# Mutating an antibody Fv against UPF0102 protein DS2_07338

The target is UPF0102 protein DS2_07338 from Gammaproteobacteria: MNKRQIGEQYEQAAENLLSKQGINCIARNFNCKMGEIDLICRDQNCFVFVEVRFRQQNSYGSAAATVSYAKQRKVQKAAMFFLKQQGLNIHHTEMRFDVVSFDFDVSQPNWIKSAF

The starting heavy (HC) and light (LC) chains, each numbered sequentially: VH: DVQLQESGPSLVKPSQTLSLTCSVTGDTDKAGAISWIRKFPGNRLEYMGYVTEDGSTNYNPSLKSRISITRDTSKNQYYLDLNSVTTEDTATYYCANYNLDYWGQGTLVTVSA VL: DIVLTQSPATLSVTPGNSVSLSCRASQSVYSALHWYQQKSHESPRLLIKFASTLMSGIPSRFSGSGSGTDFTLSINSVETEDFGMYFCQQGAQFPLTFGGGTKLEIK

The predicted pose of the binder on its target:
Amino acid sequence: MNKRQIGEQYEQAAENLLSKQGINCIARNFNCKMGEIDLICRDQNCFVFVEVRFRQQNSYGSAAATVSYAKQRKVQKAAMFFLKQQGLNIHHTEMRFDVVSFDFDVSQPNWIKSAF
Amino acid sequence: DVQLQESGPSLVKPSQTLSLTCSVTGDTDKAGAISWIRKFPGNRLEYMGYVTEDGSTNYNPSLKSRISITRDTSKNQYYLDLNSVTTEDTATYYCANYNLDYWGQGTLVTVSA
Amino acid sequence: DIVLTQSPATLSVTPGNSVSLSCRASQSVYSALHWYQQKSHESPRLLIKFASTLMSGIPSRFSGSGSGTDFTLSINSVETEDFGMYFCQQGAQFPLTFGGGTKLEIK
Repeated sequence: MNKRQIGEQYEQAAENLLSKQGINCIARNFNCKMGEIDLICRDQNCFVFVEVRFRQQNSYGSAAATVSYAKQRKVQKAAMFFLKQQGLNIHHTEMRFDVVSFDFDVSQPNWIKSAF
Repeated sequence: DVQLQESGPSLVKPSQTLSLTCSVTGDTDKAGAISWIRKFPGNRLEYMGYVTEDGSTNYNPSLKSRISITRDTSKNQYYLDLNSVTTEDTATYYCANYNLDYWGQGTLVTVSA
Repeated sequence: DIVLTQSPATLSVTPGNSVSLSCRASQSVYSALHWYQQKSHESPRLLIKFASTLMSGIPSRFSGSGSGTDFTLSINSVETEDFGMYFCQQGAQFPLTFGGGTKLEIK
């Protein structure tokens, strides 16, 4: 599998994990000039913006490592852009930012709610 | 992959309870929450509701007073009960995972006197 | 409930020609619009998820487009195995809902 296909596999695994709790994913791989979001989901009335991470076999550290401040800001800016596109007022919109991480294997997820 | 299979009676009398079982085998991580969907004569599909792994349920408001979805974790089985059926409940009943990418084969239930 | 309106109800086509099927939602479903094929005596088969993502094993002649309220399933060069019912389904709001279907039949 190429890197794109591997990323899609982990994104699918993250969506499956969230769906076990009745969380509806409504978009994947949202991109804009400010950044990108791997999954956009709804937990009832709350928008859940999900960063999906995984460790390649040749990489150092854990996939559960903290998302960098720069990446957090890009995801947050992309989320604000998404909500504006939907005509939503961010001050009246419930949202959170979650991380789902995997170490080498789609069967070993770590889901951190409100991670940033 | 995951396999889902519906079982239960094919004929139910009006005013009785329709009871169906969904048996889940294979890669159960891909099943997750289990949904029930029915297809009426004339090809109309209706999402009935789901039960999560922790037992939480959510039901289509059109069925709320009549429907119960439960599970037995030890058997990987999920149950649909629909009370007080009428001929309008005649349909093919499916179970599926929450994302609706794995479906059972469906079972036709006829409600008739 | 979000109402999905599919058109046309029936589409007659000669194999080899291309077709487009429409699904319109009563309110925005974002990208949470999925397409299914159902042949006689079979369960639904997921073709496309999130408007445009083709499922593994589905022929590349199938494609999807749209966002918000207007969605299209396209089949380039229809083959005889493609005849059957096509349903759209929204995943944005509970209860999940389906369109009324489009029957693709041989002309």

All structures here are predicted, and the binding outcomes are computed from their interfaces rather than measured.

## LC CDR1 and the HC loops

The first design is LC Y30W + A32Y. Tyr30 lies against target Ile26, Phe47, Phe82 and Gln86, while Ala32 touches Ile26 and shares a backbone hydrogen bond with it. Predicted binding is reduced, and no reliable pose emerges. The extra bulk may crowd this close approach, though either mutation could be responsible.

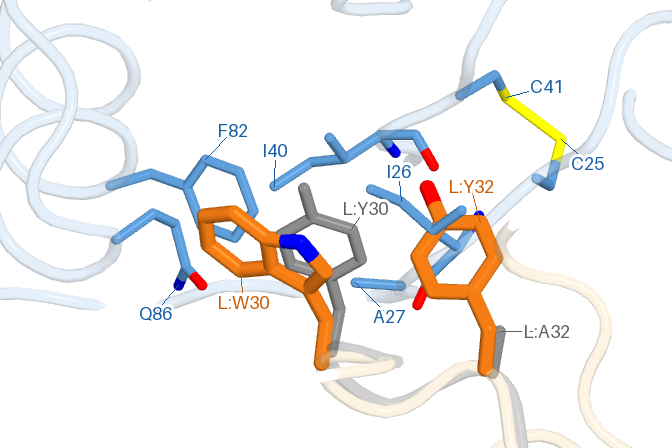
LC Y30W + A32Y overlaid on the earlier pose near target Ile26, Phe82 and Gln86, with old side chains gray, new ones orange and target residues blue. In every panel, a dashed line is a polar contact in that particular model; a bond that most other predictions lack is treated as absent in the text.

HC N99V replaces a CDR3 asparagine that hydrogen-bonds to target Asn16. The modelled interaction gets stronger, making this the best design so far. Val99 rests against target Glu15, which also gains a salt bridge from LC Lys49. A compact nonpolar residue may fit this helix better than an amide that must shed water to bind.

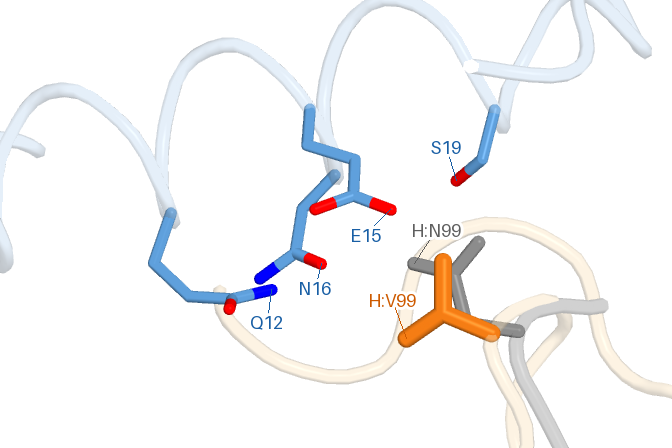
HC N99V beside target Gln12, Glu15 and Asn16.

Next comes HC E53D + LC S31Y. Glu53 forms a salt bridge with target Lys20; Ser31 touches target Ala27 and pairs with the Ile26 backbone. The design is predicted to bind more tightly, and both mutations carry forward. Asp53 only grazes Lys20, but Tyr31 keeps the serine's contacts, adds target Phe30 and Phe82, and hydrogen-bonds to Gln85. That aromatic packing is the likelier benefit, although this pair cannot establish it.

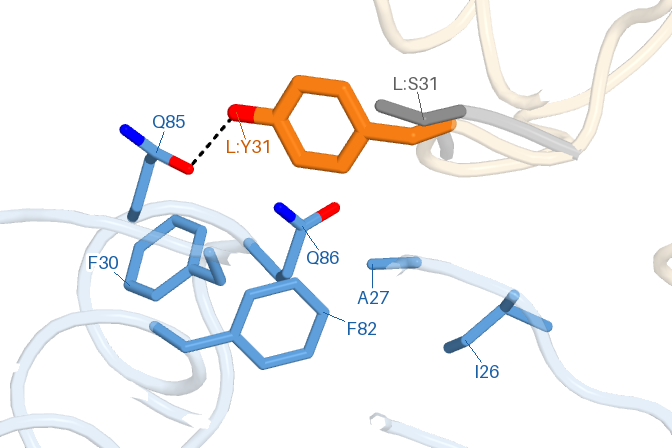
LC S31Y among target Ile26, Phe30, Phe82 and Gln85.

## The CDR2 loops

HC D53N + LC F50I changes that aspartate beside target Lys20 and a phenylalanine covering the target strand from Cys25 to Arg28. Predicted binding drops sharply. Asn53 still only brushes Lys20, and Ile50 misses Ile26. Losing the charge, the flat ring or both could explain it.

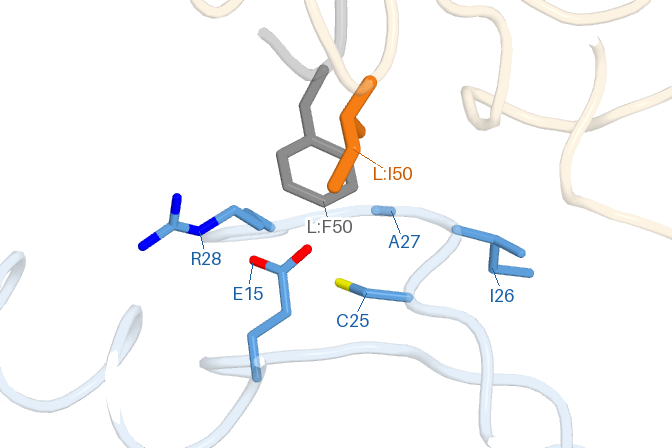
LC F50I against target Cys25, Ile26, Ala27 and Arg28.

HC Y98W + LC F50W enlarges the same phenylalanine and the tyrosine resting on target Ser19. Here the modelled interaction gets weaker. Both tryptophans keep the old contacts, and Trp50 adds target Glu15, so the contacts do not explain the loss.

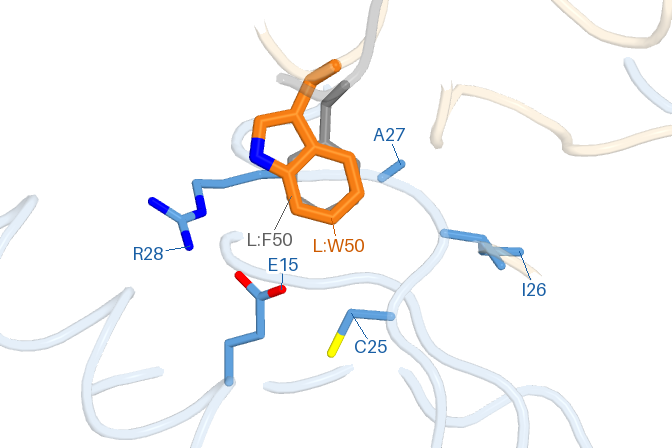
LC F50W near target Glu15 and Cys25 through Arg28.

HC Y50F removes the hydroxyl from a tyrosine that currently has no consistent target contact. Predicted binding is essentially unchanged, and the tyrosine stays. Phe50 just skims target Gly22, suggesting that the hydroxyl matters little at this stage.

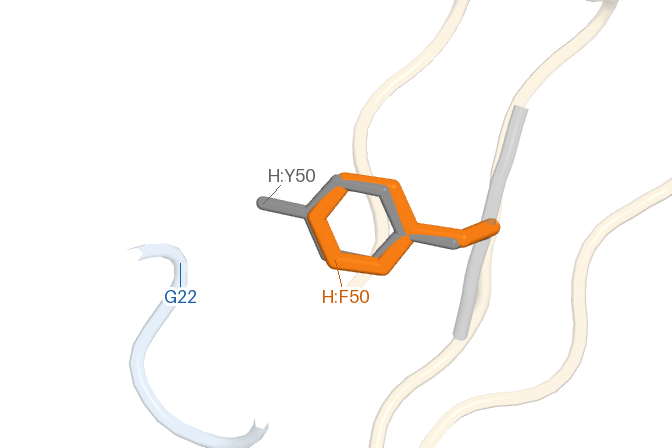
HC Y50F beside target Gly22.

## LC CDR3 and the CDR1 loops

HC A31L + LC L96Y alters two more residues without lasting target contacts. The pair is expected to enhance affinity and becomes the best design so far. Leu31 only grazes target Asn16, whereas Tyr96 packs against Asn24 and hydrogen-bonds to it. The tyrosine's reach and polar tip plausibly help, though neither mutation is tested alone.

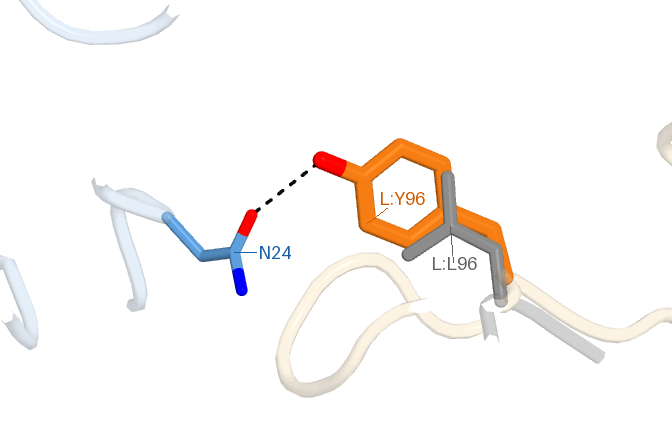
LC L96Y beside target Asn24.

In HC L31I + D53L, the starting points are that light touch on target Asn16 and the salt bridge Asp53 now makes with target Lys20. This design is predicted to bind far more weakly. Ile31 brushes Lys20 instead, and Leu53 holds it through a backbone hydrogen bond. Nearby contacts rearrange too, but the missing charge pair is a reasonable suspect.

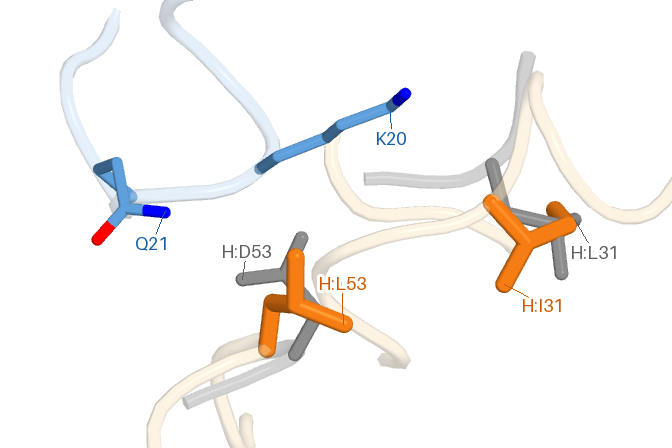
HC L31I + D53L near target Lys20 and Gln21, with the old binder overlaid on the new pose.

LC Y30I + A92F changes a tyrosine now touching target Ile26, Phe47 and Gln86 and hydrogen-bonding to Arg42, plus an alanine with a backbone hydrogen bond to target Asn24. Predicted binding is reduced. Ile30 reaches only Phe82 and Gln86, while Phe92 takes over contact with Ile26 and Arg42. Tyr31 also loses its backbone bond to Ile26, so the rearranged loops may sit less well on the strand.

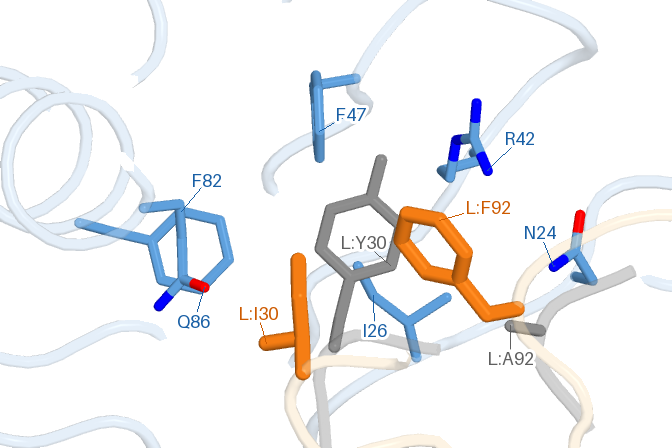
LC Y30I + A92F around target Ile26, Arg42, Phe82 and Gln86.

## HC CDR3 and the surrounding loops

HC Y98N + LC Y31S removes two rings, one on target Ser19 and one against target Phe30 and Phe82. The modelled interaction gets much weaker. Asn98 hardly reaches Ser19, and Ser31 retains only the Ile26 backbone bond and Ala27 contact. Lost packing is a likely cause, though the HC Asp53 salt bridge disappears as well.

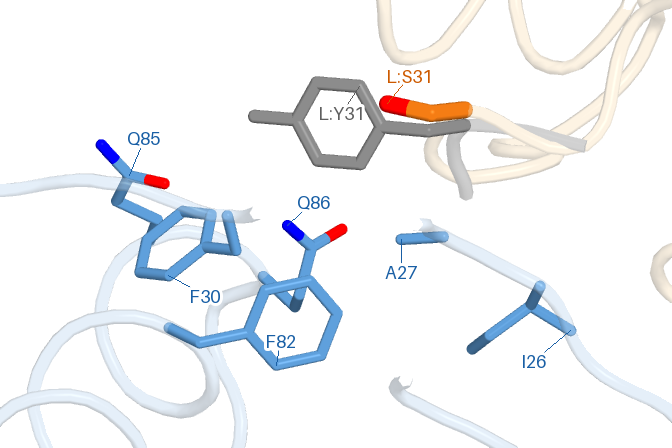
LC Y31S facing target Ile26, Phe30, Phe82 and Gln85.

HC Y98D puts a carboxylate in place of the ring on target Ser19. It is expected to reduce affinity greatly, and the complex has no dependable pose. Besides giving up packing, it may bury a negative charge unfavorably near target Glu15.

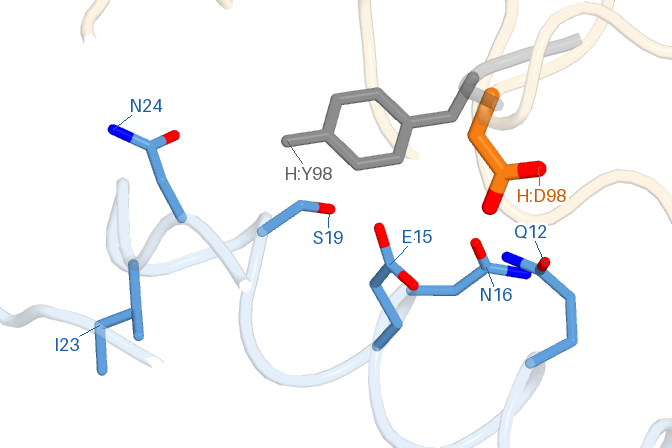
HC Y98D overlaid on the earlier pose near target Glu15, Ser19 and Asn24.

LC A32F enlarges the alanine that touches target Ile26 and bonds to its backbone. Predicted binding falls steeply, again without a trustworthy pose. Together with the earlier tyrosine at this position, this suggests there is no room for a ring where the backbones meet.

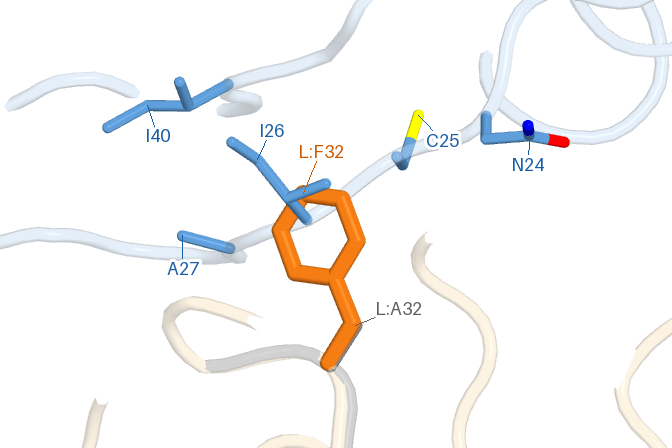
LC A32F overlaid on the earlier pose beside target Cys25, Ile26 and Ala27.

HC T52R + D53I changes two partners of target Lys20: the threonine packed against it and the aspartate pairing with its charge. The result is predicted to bind much more weakly. Both new residues touch Lys20, and Arg52 reaches target Gln21, but the salt bridge is gone. Trading a negative charge for a positive one beside a lysine is probably unfavorable.

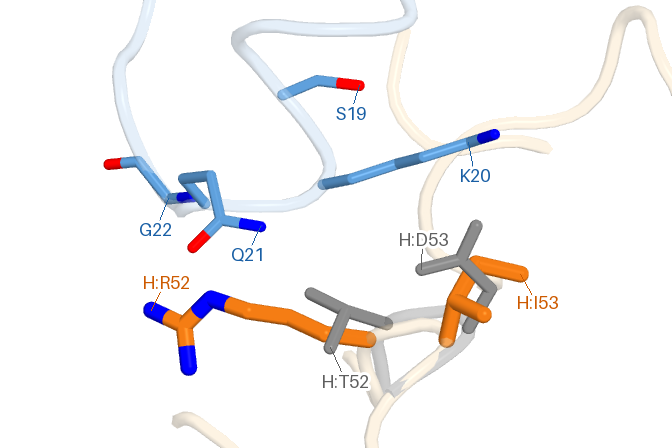
HC T52R + D53I near target Lys20 and Gln21, with the old binder overlaid on the new pose.

LC Y31S now appears alone, replacing the tyrosine that contacts target Phe30, Phe82 and Gln85. Predicted binding is greatly reduced. Serine keeps the Ile26 backbone bond and Ala27 contact but loses those three partners. This isolates Tyr31 as a major contributor, probably through ring packing and its hydrogen bond.

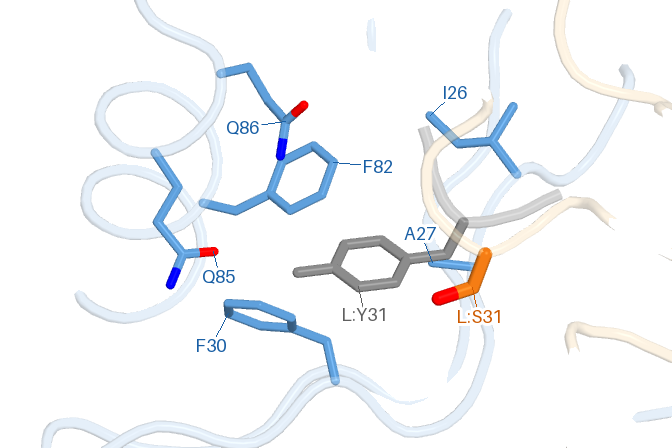
LC Y31S with target Ala27, Phe30, Phe82 and Gln85.

HC Y98N is also tried alone, taking the ring off target Ser19. The modelled interaction gets weaker, though less drastically than with aspartate. Asn98 hydrogen-bonds to Ser19, which apparently cannot replace the tyrosine's packing.

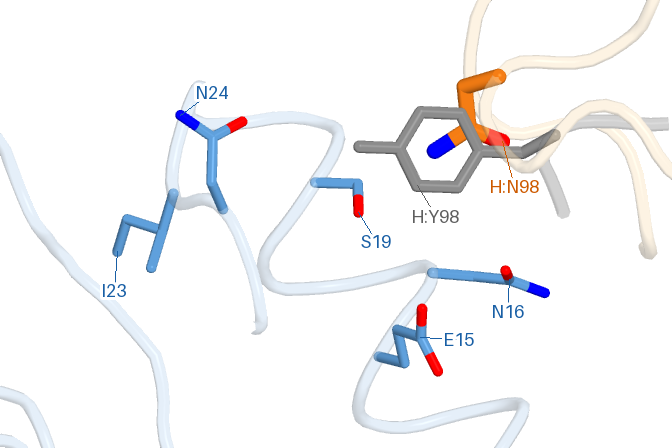
HC Y98N near target Asn16, Ser19 and Asn24.

HC D29V + LC Y30E replaces an aspartate grazing target Val106 and the tyrosine spanning target Ile26, Arg42, Phe47 and Gln86. A large loss of affinity is expected, and no convincing pose forms. Glutamate might pair with Arg42, but it seems a poor match for the hydrophobic residues alongside. The valine's share is unknown.

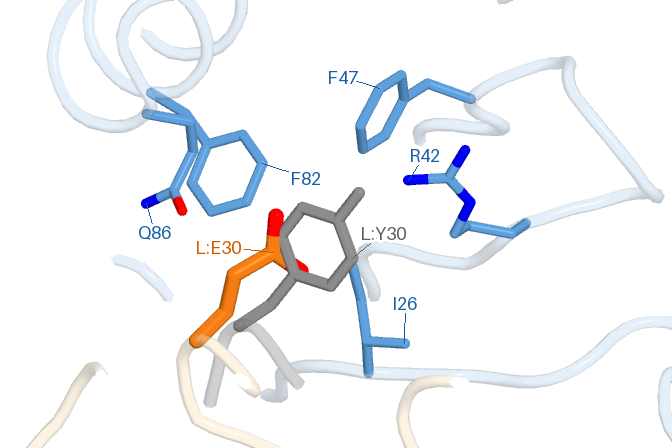
LC Y30E overlaid on the earlier pose near target Ile26, Arg42 and Phe47.

HC V99A trims the valine, which now sits against target Gln12. Predicted binding is improved, and the mutation is kept. Ala99 preserves that contact, while HC Tyr50 gains packing on target Ser19 and LC Ala92 loses its bond to target Asn24. The progression from asparagine to valine to alanine suggests a tight site suited to a small nonpolar residue.

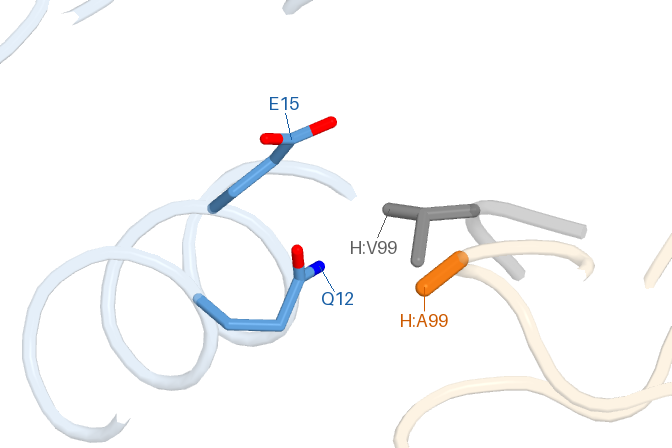
HC V99A beside target Gln12 and Glu15.

## The overall interface

The best design overall carries HC A31L + E53D + N99A and LC S31Y + L96Y. It is predicted to bind far more tightly than the starting Fv, with a confidently modelled interface.

Its sequences are: VH: DVQLQESGPSLVKPSQTLSLTCSVTGDTDKLGAISWIRKFPGNRLEYMGYVTDDGSTNYNPSLKSRISITRDTSKNQYYLDLNSVTTEDTATYYCANYALDYWGQGTLVTVSA VL: DIVLTQSPATLSVTPGNSVSLSCRASQSVYYALHWYQQKSHESPRLLIKFASTLMSGIPSRFSGSGSGTDFTLSINSVETEDFGMYFCQQGAQFPYTFGGGTKLEIK

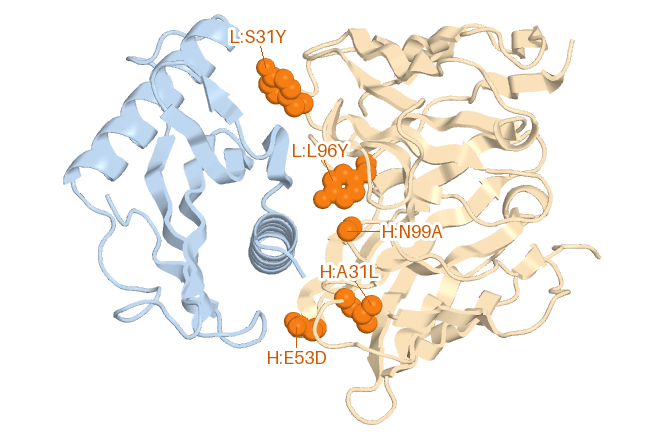
The final complex, with the target pale blue, the binder pale orange and side chains that differ from the start as orange spheres.

The predictions favor an LC CDR1 that pairs with the target's Ile26 backbone. It needs a small residue at LC 32 and tyrosine at LC 31 to reach target Phe30, Phe82 and Gln85. On evidence from paired mutations only, they also favor LC Tyr30 across target Ile26, Arg42 and Phe47, LC Phe50 over the Cys25 to Arg28 strand, and LC Tyr96 at Asn24.

Along the target helix, the preferred residues are tyrosine at HC 98 against Ser19 and alanine at HC 99 against Gln12. An acidic HC 53 near Lys20 also looks useful, although that position is never changed alone.

The changes to avoid are a ring at LC 32, shrinking LC Tyr31, an acid or small amide at HC 98, and probably removing the negative charge beside target Lys20.